Client: The target is the Obg domain of the GTPase Obg from Desulfotalea psychrophila.

Target sequence: MAFVDEAKFFVKAGDGGNGCVSFRREKFVPKGGPNGGDGGKGGDVIMVASSKVQSLIDFRYRSHFKAERGVHGQGRDMHGRGGKDCYMDIPVGSVVKDSETGRVLADLSEEGEEFVVAQGGSGGMGNPHFSSGSNRTPRVATKGKLGEEKWLLIELKLM

Starting binder sequence: DPNVWKFSRPFRIRDEDDGGALREIPITLELSRTGEPSEETVQAPEDVTVRIVRKAANEFEITLTRGKNEETLFVVFDPNDQ

Predicted complex (target, then binder):
Amino acid sequence: MAFVDEAKFFVKAGDGGNGCVSFRREKFVPKGGPNGGDGGKGGDVIMVASSKVQSLIDFRYRSHFKAERGVHGQGRDMHGRGGKDCYMDIPVGSVVKDSETGRVLADLSEEGEEFVVAQGGSGGMGNPHFSSGSNRTPRVATKGKLGEEKWLLIELKLM
Amino acid sequence: DPNVWKFSRPFRIRDEDDGGALREIPITLELSRTGEPSEETVQAPEDVTVRIVRKAANEFEITLTRGKNEETLFVVFDPNDQ
């Protein structure tokens, strides 16, 4: 019986959403305090060992796995929703390597064992994070960070 | 102030020499509102190094470093004055 004993594929975790610059708009207040929301965290790419997956042959048909990006922050303290994680079912007994370096990143030997193979980017900060005594109405936010992306090699142990 | 962007935020670290205690180090910067892409490094209190990379008039990559602690922010200022 022959099995596909290795597969190469690409993973991309979600980017973080941006923080927002916004201010309260209130009657009789010339300039309201900051209320920009934070961006949401991008989703992770997570490998899960599953006995329901017995070979790597399906990875010939799908070789790119991407998690969802985090949503940008908005005004009125509306924080962006986090991006959904991407789950990849792989056979129990799989060894995951970085394709560039050949380093072993994980050895998934137990049913249900999880490994975060690519971490989503953190969300950006909205302008309230930049308030201080000397700057009560900050006009600044941060961008979300990019999610990790990698080419990976999976090898299925036959023993 | 029509000539500067103001940036003020605590740099939050875990001090491993003190059992991982959380510390907050206030960081305040005034950045020119105009200028060409550039890079500079300045020293802030409590042995914090600040690397400032201007990407555009209103966009900066700011890296805060103290020992093993490092935080990089991609900072965007709103150019619209109200």

Consultant: All structures and binding effects here are computed estimates, which experiments would have to confirm.

Client: What happens with Val76Thr and Gln82Leu in the binder?

Consultant: The pair is expected to reduce affinity. Val76, in strand 6, forms a backbone hydrogen bond with target Ala141 and rests against target Lys143, while Gln82 only grazes the target. The variant has no reliable placement, and neither mutation can be blamed alone.

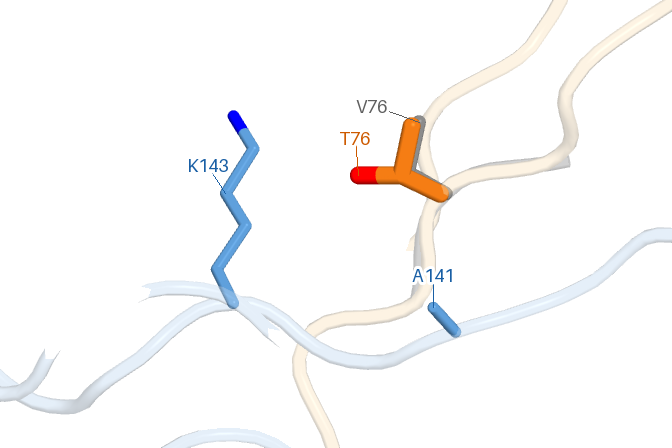
Val76Thr near target Ala141 and Lys143, with the old side chain gray, the new one orange and target residues blue. Here and below, any dashes link polar atoms that lie close in one sampled model; only those that persist from model to model count as bonds in the text.

Client: And Glu59Gln with Phe77Ala?

Consultant: The modelled interface deteriorates sharply. Glu59, in strand 5, makes a salt bridge with target Lys143, and Phe77, in strand 6, lies against target Val140. The mutations remove a charge and an aromatic ring together, and the binding mode becomes uncertain.

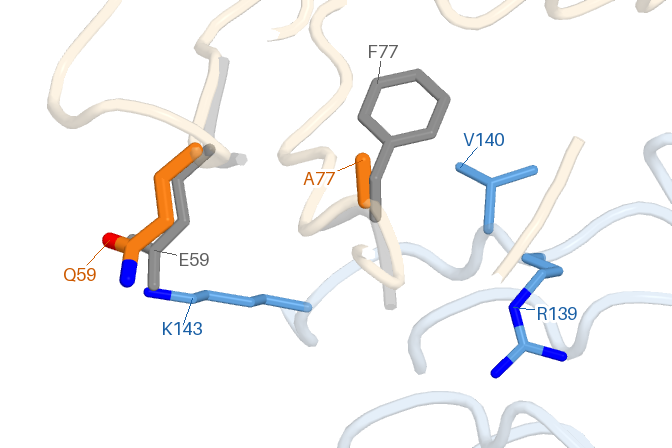
Phe77Ala and Glu59Gln overlaid on the earlier pose, with target Arg139, Val140 and Lys143.

Client: What about Val76Arg?

Consultant: It is strongly disfavored by the calculation, and no dependable complex emerges. A long, positive side chain probably sits badly where compact valine meets the target's positive Lys143.

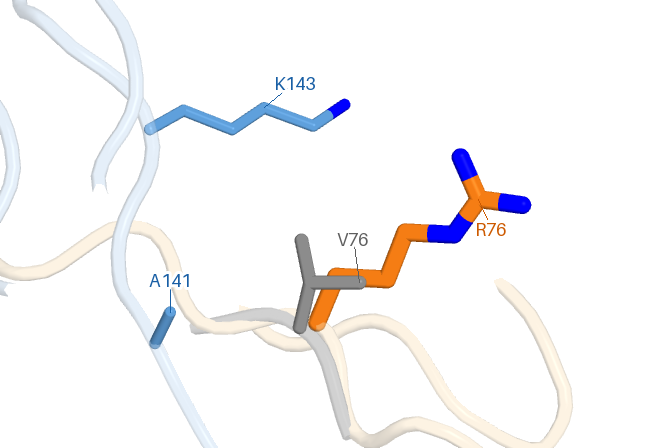
Val76Arg overlaid on the earlier pose, with target Ala141 and Lys143.

Client: How does Phe77Trp fare?

Consultant: It is predicted to be highly deleterious. Tryptophan is also aromatic, yet the binder loses its defined position. The larger ring may not fit where phenylalanine meets target Val140.

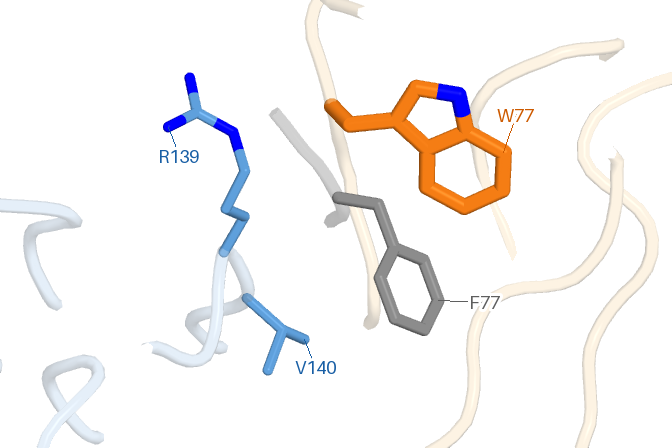
Phe77Trp overlaid on the earlier pose, with target Arg139 and Val140.

Client: What does Arg9His do?

Consultant: It is computed to be unfavorable. Arg9, in strand 1, leans on target Met125 and Phe130, probably through its hydrocarbon stretch. Histidine's polar ring may suit that greasy patch less, though its placement is too uncertain to tell.

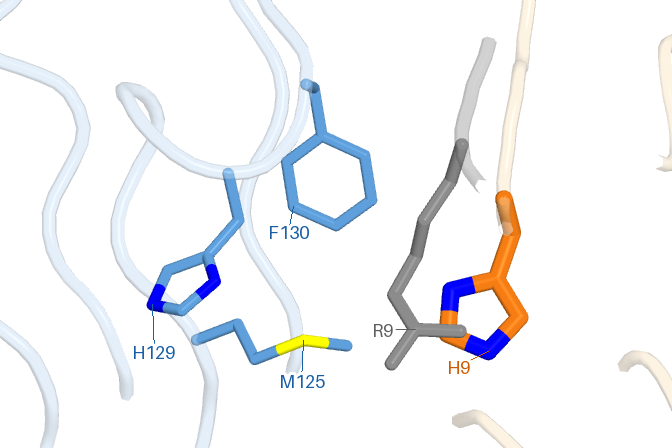
Arg9His beside target Met125, His129 and Phe130.

Client: And Arg9Glu with Gln82Asn?

Consultant: Together they are expected to reduce affinity greatly, leaving the docking unresolved. A carboxylate is plausibly a poor partner for target Met125 and Phe130, but shortening Gln82, which brushes target Lys31 and Arg139, could also contribute.

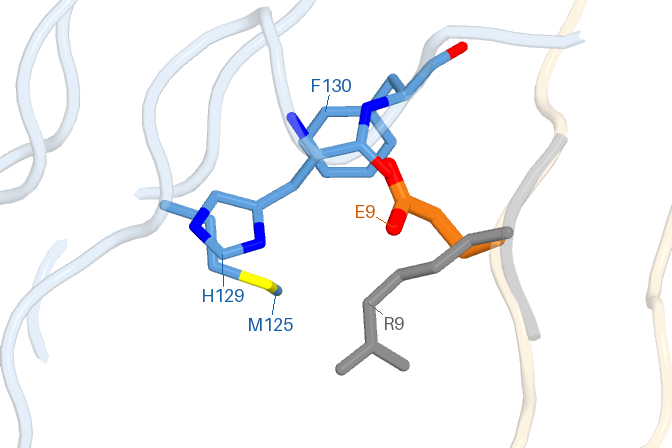
Arg9Glu overlaid on the earlier pose, with target Met125, His129 and Phe130.

Client: What about Phe74Thr?

Consultant: The modelled interface improves, making this the running best. Like phenylalanine, threonine forms a backbone hydrogen bond with target Lys143 and nestles against it, so the contacts do not explain the gain. Threonine's branched side chain favors strands and may steady strand 6.

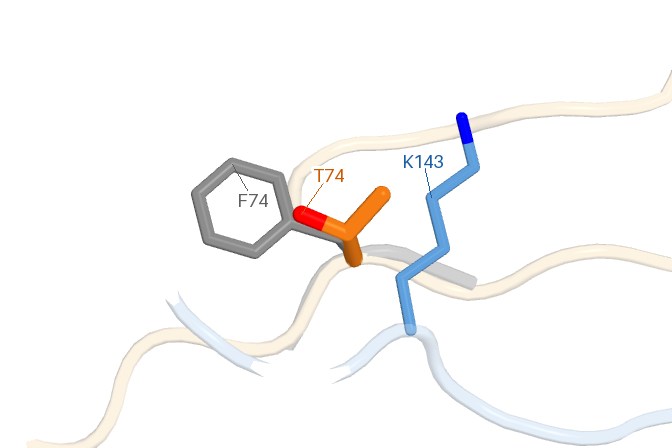
Phe74Thr beside target Lys143.

Client: With Thr74 in place, what does Leu73Phe do?

Consultant: The calculation strongly disfavors it. Leu73, in strand 6, fits against target Met125 and Thr142. With phenylalanine there is no trustworthy pose, suggesting that a broad, rigid ring is the wrong shape here.

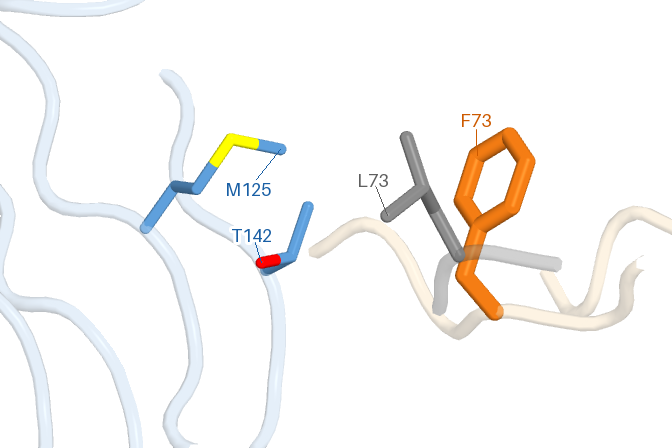
Leu73Phe beside target Met125 and Thr142.

Client: And Thr74Gln with Phe77Ser?

Consultant: This step is predicted to be neutral, so Thr74 and Phe77 stay. Gln74 keeps the contacts with target Lys143, and Ser77 still meets target Val140, but the binder shifts. Its Asp1 gains a backbone hydrogen bond to target Ser134, its Trp5 reaches target Val140, and its Phe7 reaches target Met125. It loses Arg9's contact with target Phe130, Glu59's salt bridge and Thr72's backbone hydrogen bond to target Lys145. The gains and losses seem to cancel.

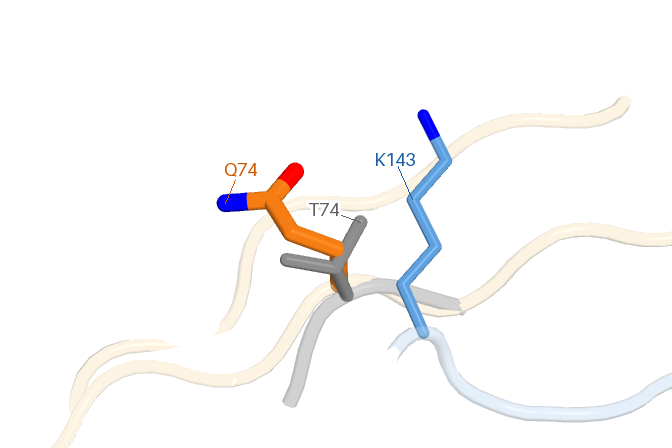
Thr74Gln beside target Lys143.

Client: How does Leu73Arg fare?

Consultant: The modelled interface deteriorates badly, with no settled arrangement. Arginine brings length and charge to leucine's spot against target Met125 and Thr142. Taken with phenylalanine, this suggests a need for a medium-sized aliphatic side chain.

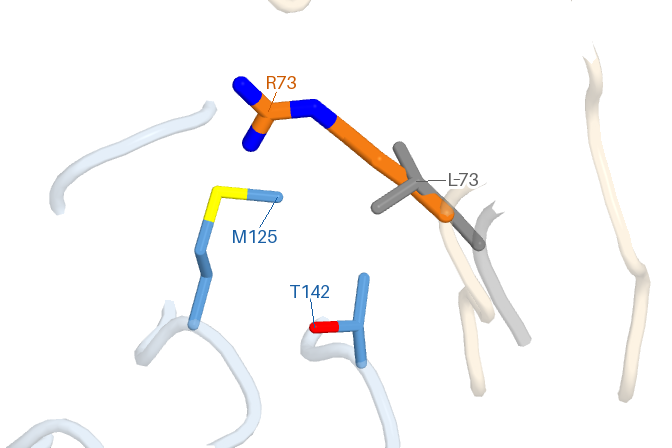
Leu73Arg overlaid on the earlier pose, with target Met125 and Thr142.

Client: What about Val76Ile with Phe77Arg?

Consultant: The combination is computed to be very unfavorable, and the pose is unreliable. Isoleucine adds bulk beside target Lys143, while arginine puts a charge by target Val140 and near Arg139. Either could be responsible.

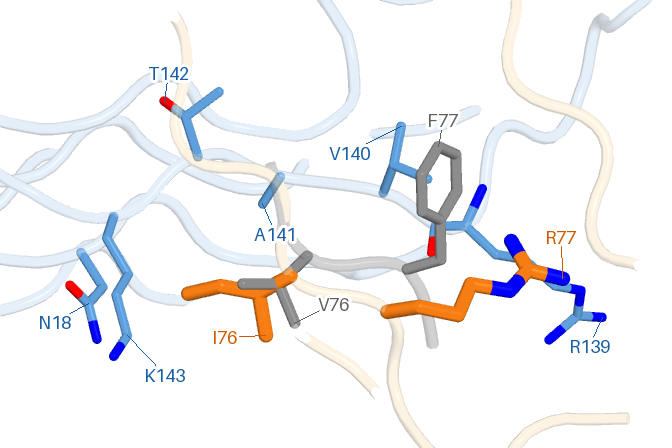
Val76Ile and Phe77Arg with target Asn18, Arg139, Val140, Ala141, Thr142 and Lys143.

Client: And Arg9Leu with Asp78Leu?

Consultant: These are expected to enhance affinity, and both join the running best. Leu9 keeps the contact with target Phe130, while binder Pro10 takes over target Met125. In the loop after strand 6, Leu78 gives up aspartate's salt bridge with target Arg139, but retains the backbone hydrogen bond and packing there and adds target Val21. Better nonpolar contact may outweigh the lost charge pair, although the credit cannot be divided between the mutations.

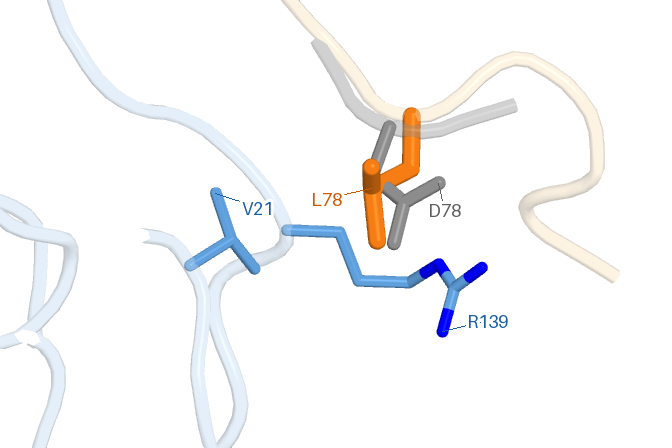
Asp78Leu beside target Val21 and Arg139.

Client: What does Ser8Thr do on that background?

Consultant: No real change in affinity is predicted, and Ser8 stays. Both residues only skim target Phe130 from strand 1, so the added methyl group probably has little to engage.

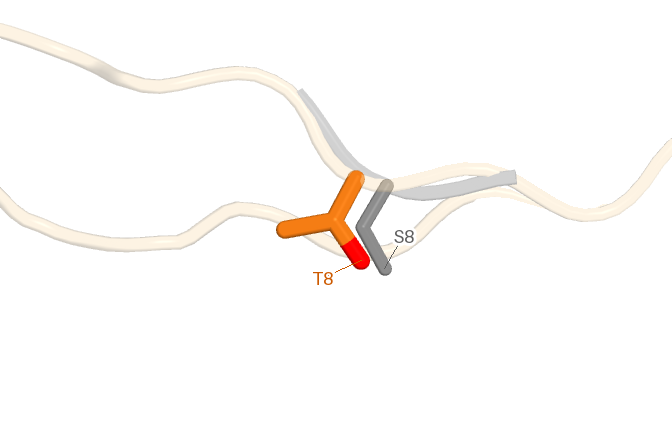
Ser8Thr, with no target residue close enough to be drawn.

Client: What about Glu71Ser with Val76Pro?

Consultant: The pair is predicted to be severely deleterious, with no convincing complex. Glu71, in strand 6, has only a marginal contact with target Lys145. Proline lacks a backbone amide hydrogen and could break the strand pairing at target Ala141, making it the likelier cause, though this step does not isolate it.

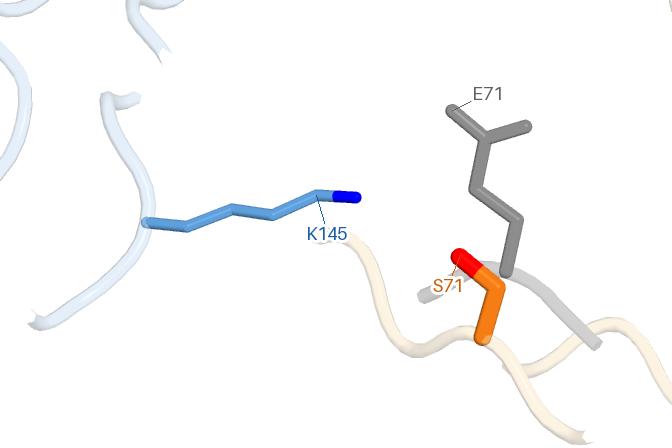
Glu71Ser overlaid on the earlier pose, with target Lys145.

Client: And Thr65Ile?

Consultant: The modelled interface is essentially unchanged, so Thr65 remains. Neither side chain at this strand 5 position makes a lasting contact with the target.

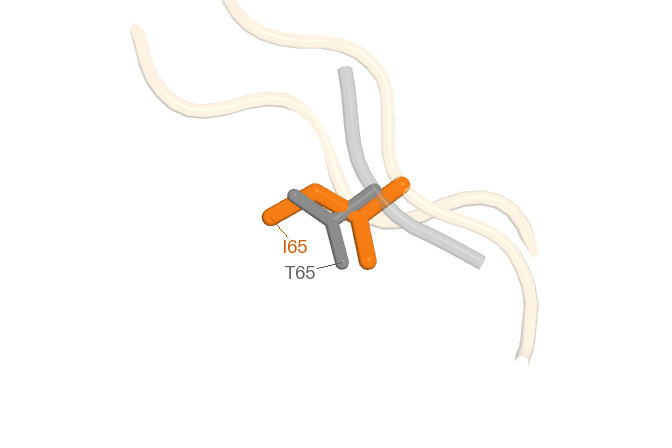
Thr65Ile, with no target residue close enough to be drawn.

Client: How does Glu59Met fare?

Consultant: It is computed to be neutral, and Glu59 is kept. Methionine replaces the salt bridge to target Lys143 with a glancing contact. That bridge therefore looks dispensable here, hinting that Phe77Ala mattered more in the earlier pairing with Glu59Gln.

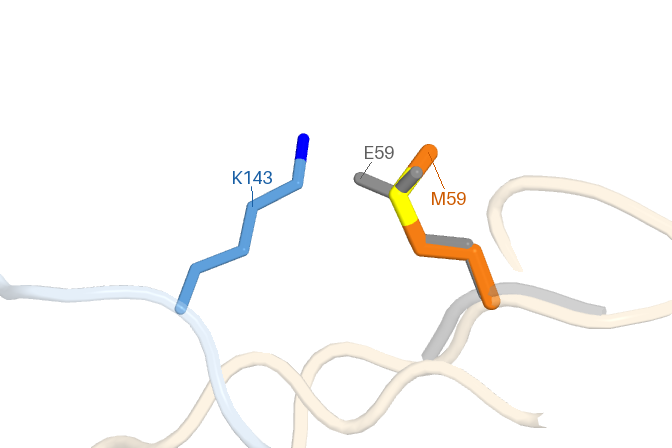
Glu59Met beside target Lys143.

Client: What about Thr72Ser with Phe77Asn?

Consultant: A large drop in affinity is expected, and the binder's position becomes unclear. In the running best, Thr72 of strand 6 only brushes target Lys145, whereas Phe77 covers target Val140. Losing that cover is a plausible cause, but Ser72 may contribute, and Ser77 was tolerated in a shifted pose.

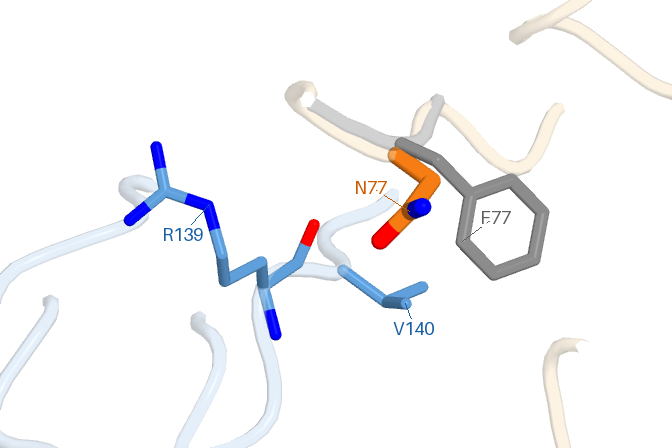
Phe77Asn beside target Arg139 and Val140.

Client: And Glu71Asp?

Consultant: It is favored by the calculation and becomes the running best. Glutamate only grazes target Lys145, but aspartate forms a salt bridge with it. The shorter side chain seems to position the same charge better.

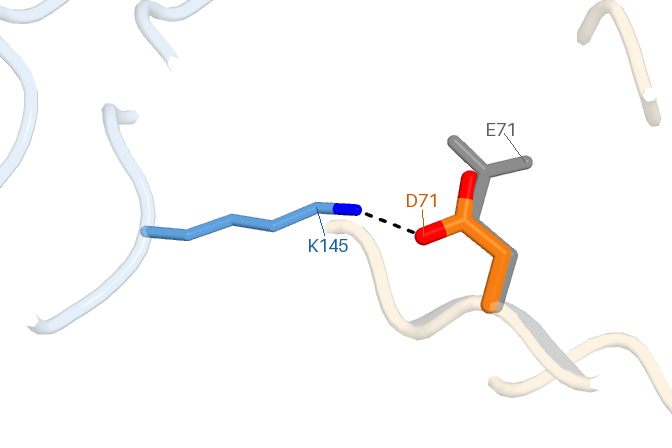
Glu71Asp beside target Lys145.

Client: Which design is best overall?

Consultant: The one carrying Arg9Leu, Glu71Asp, Phe74Thr and Asp78Leu. It is predicted to be far better than the start, with a confidently modelled interface.

Final binder sequence: DPNVWKFSLPFRIRDEDDGGALREIPITLELSRTGEPSEETVQAPEDVTVRIVRKAANEFEITLTRGKNEDTLTVVFLPNDQ

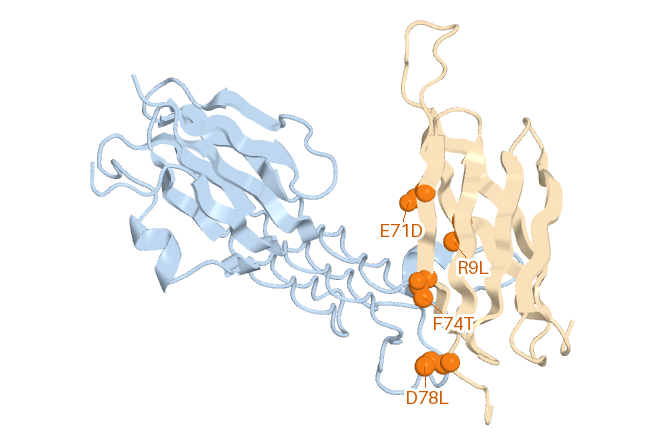
The final complex, with the target pale blue, the binder pale orange and the changed side chains as orange spheres.

Client: What does this target want from a binder?

Consultant: The predictions favor a strand that pairs with the target's backbone, with binder Thr74 bonding to Lys143, Val76 to Ala141, and Leu78 in the following loop to Arg139. Compact, branched side chains suit binder positions 74 and 76, and every variant replacing Val76 is disfavored.

They also favor nonpolar cover: binder Phe7 and Leu9 on target Phe130, Pro10 and Leu73 on target Met125, Phe77 on target Val140, and Leu78 on target Val21, with the two new leucines supported only as a pair. Among charges, a short acid at binder position 71 suits target Lys145, while Glu59's salt bridge appears optional.

The calculation argues against phenylalanine or arginine at binder position 73, arginine at 76, tryptophan at 77 and histidine at 9. Proline at 76 and glutamate at 9 also look risky, though each appears only alongside another mutation. Phe77 is best kept, since its only tolerated replacement comes with a second mutation and a shifted pose.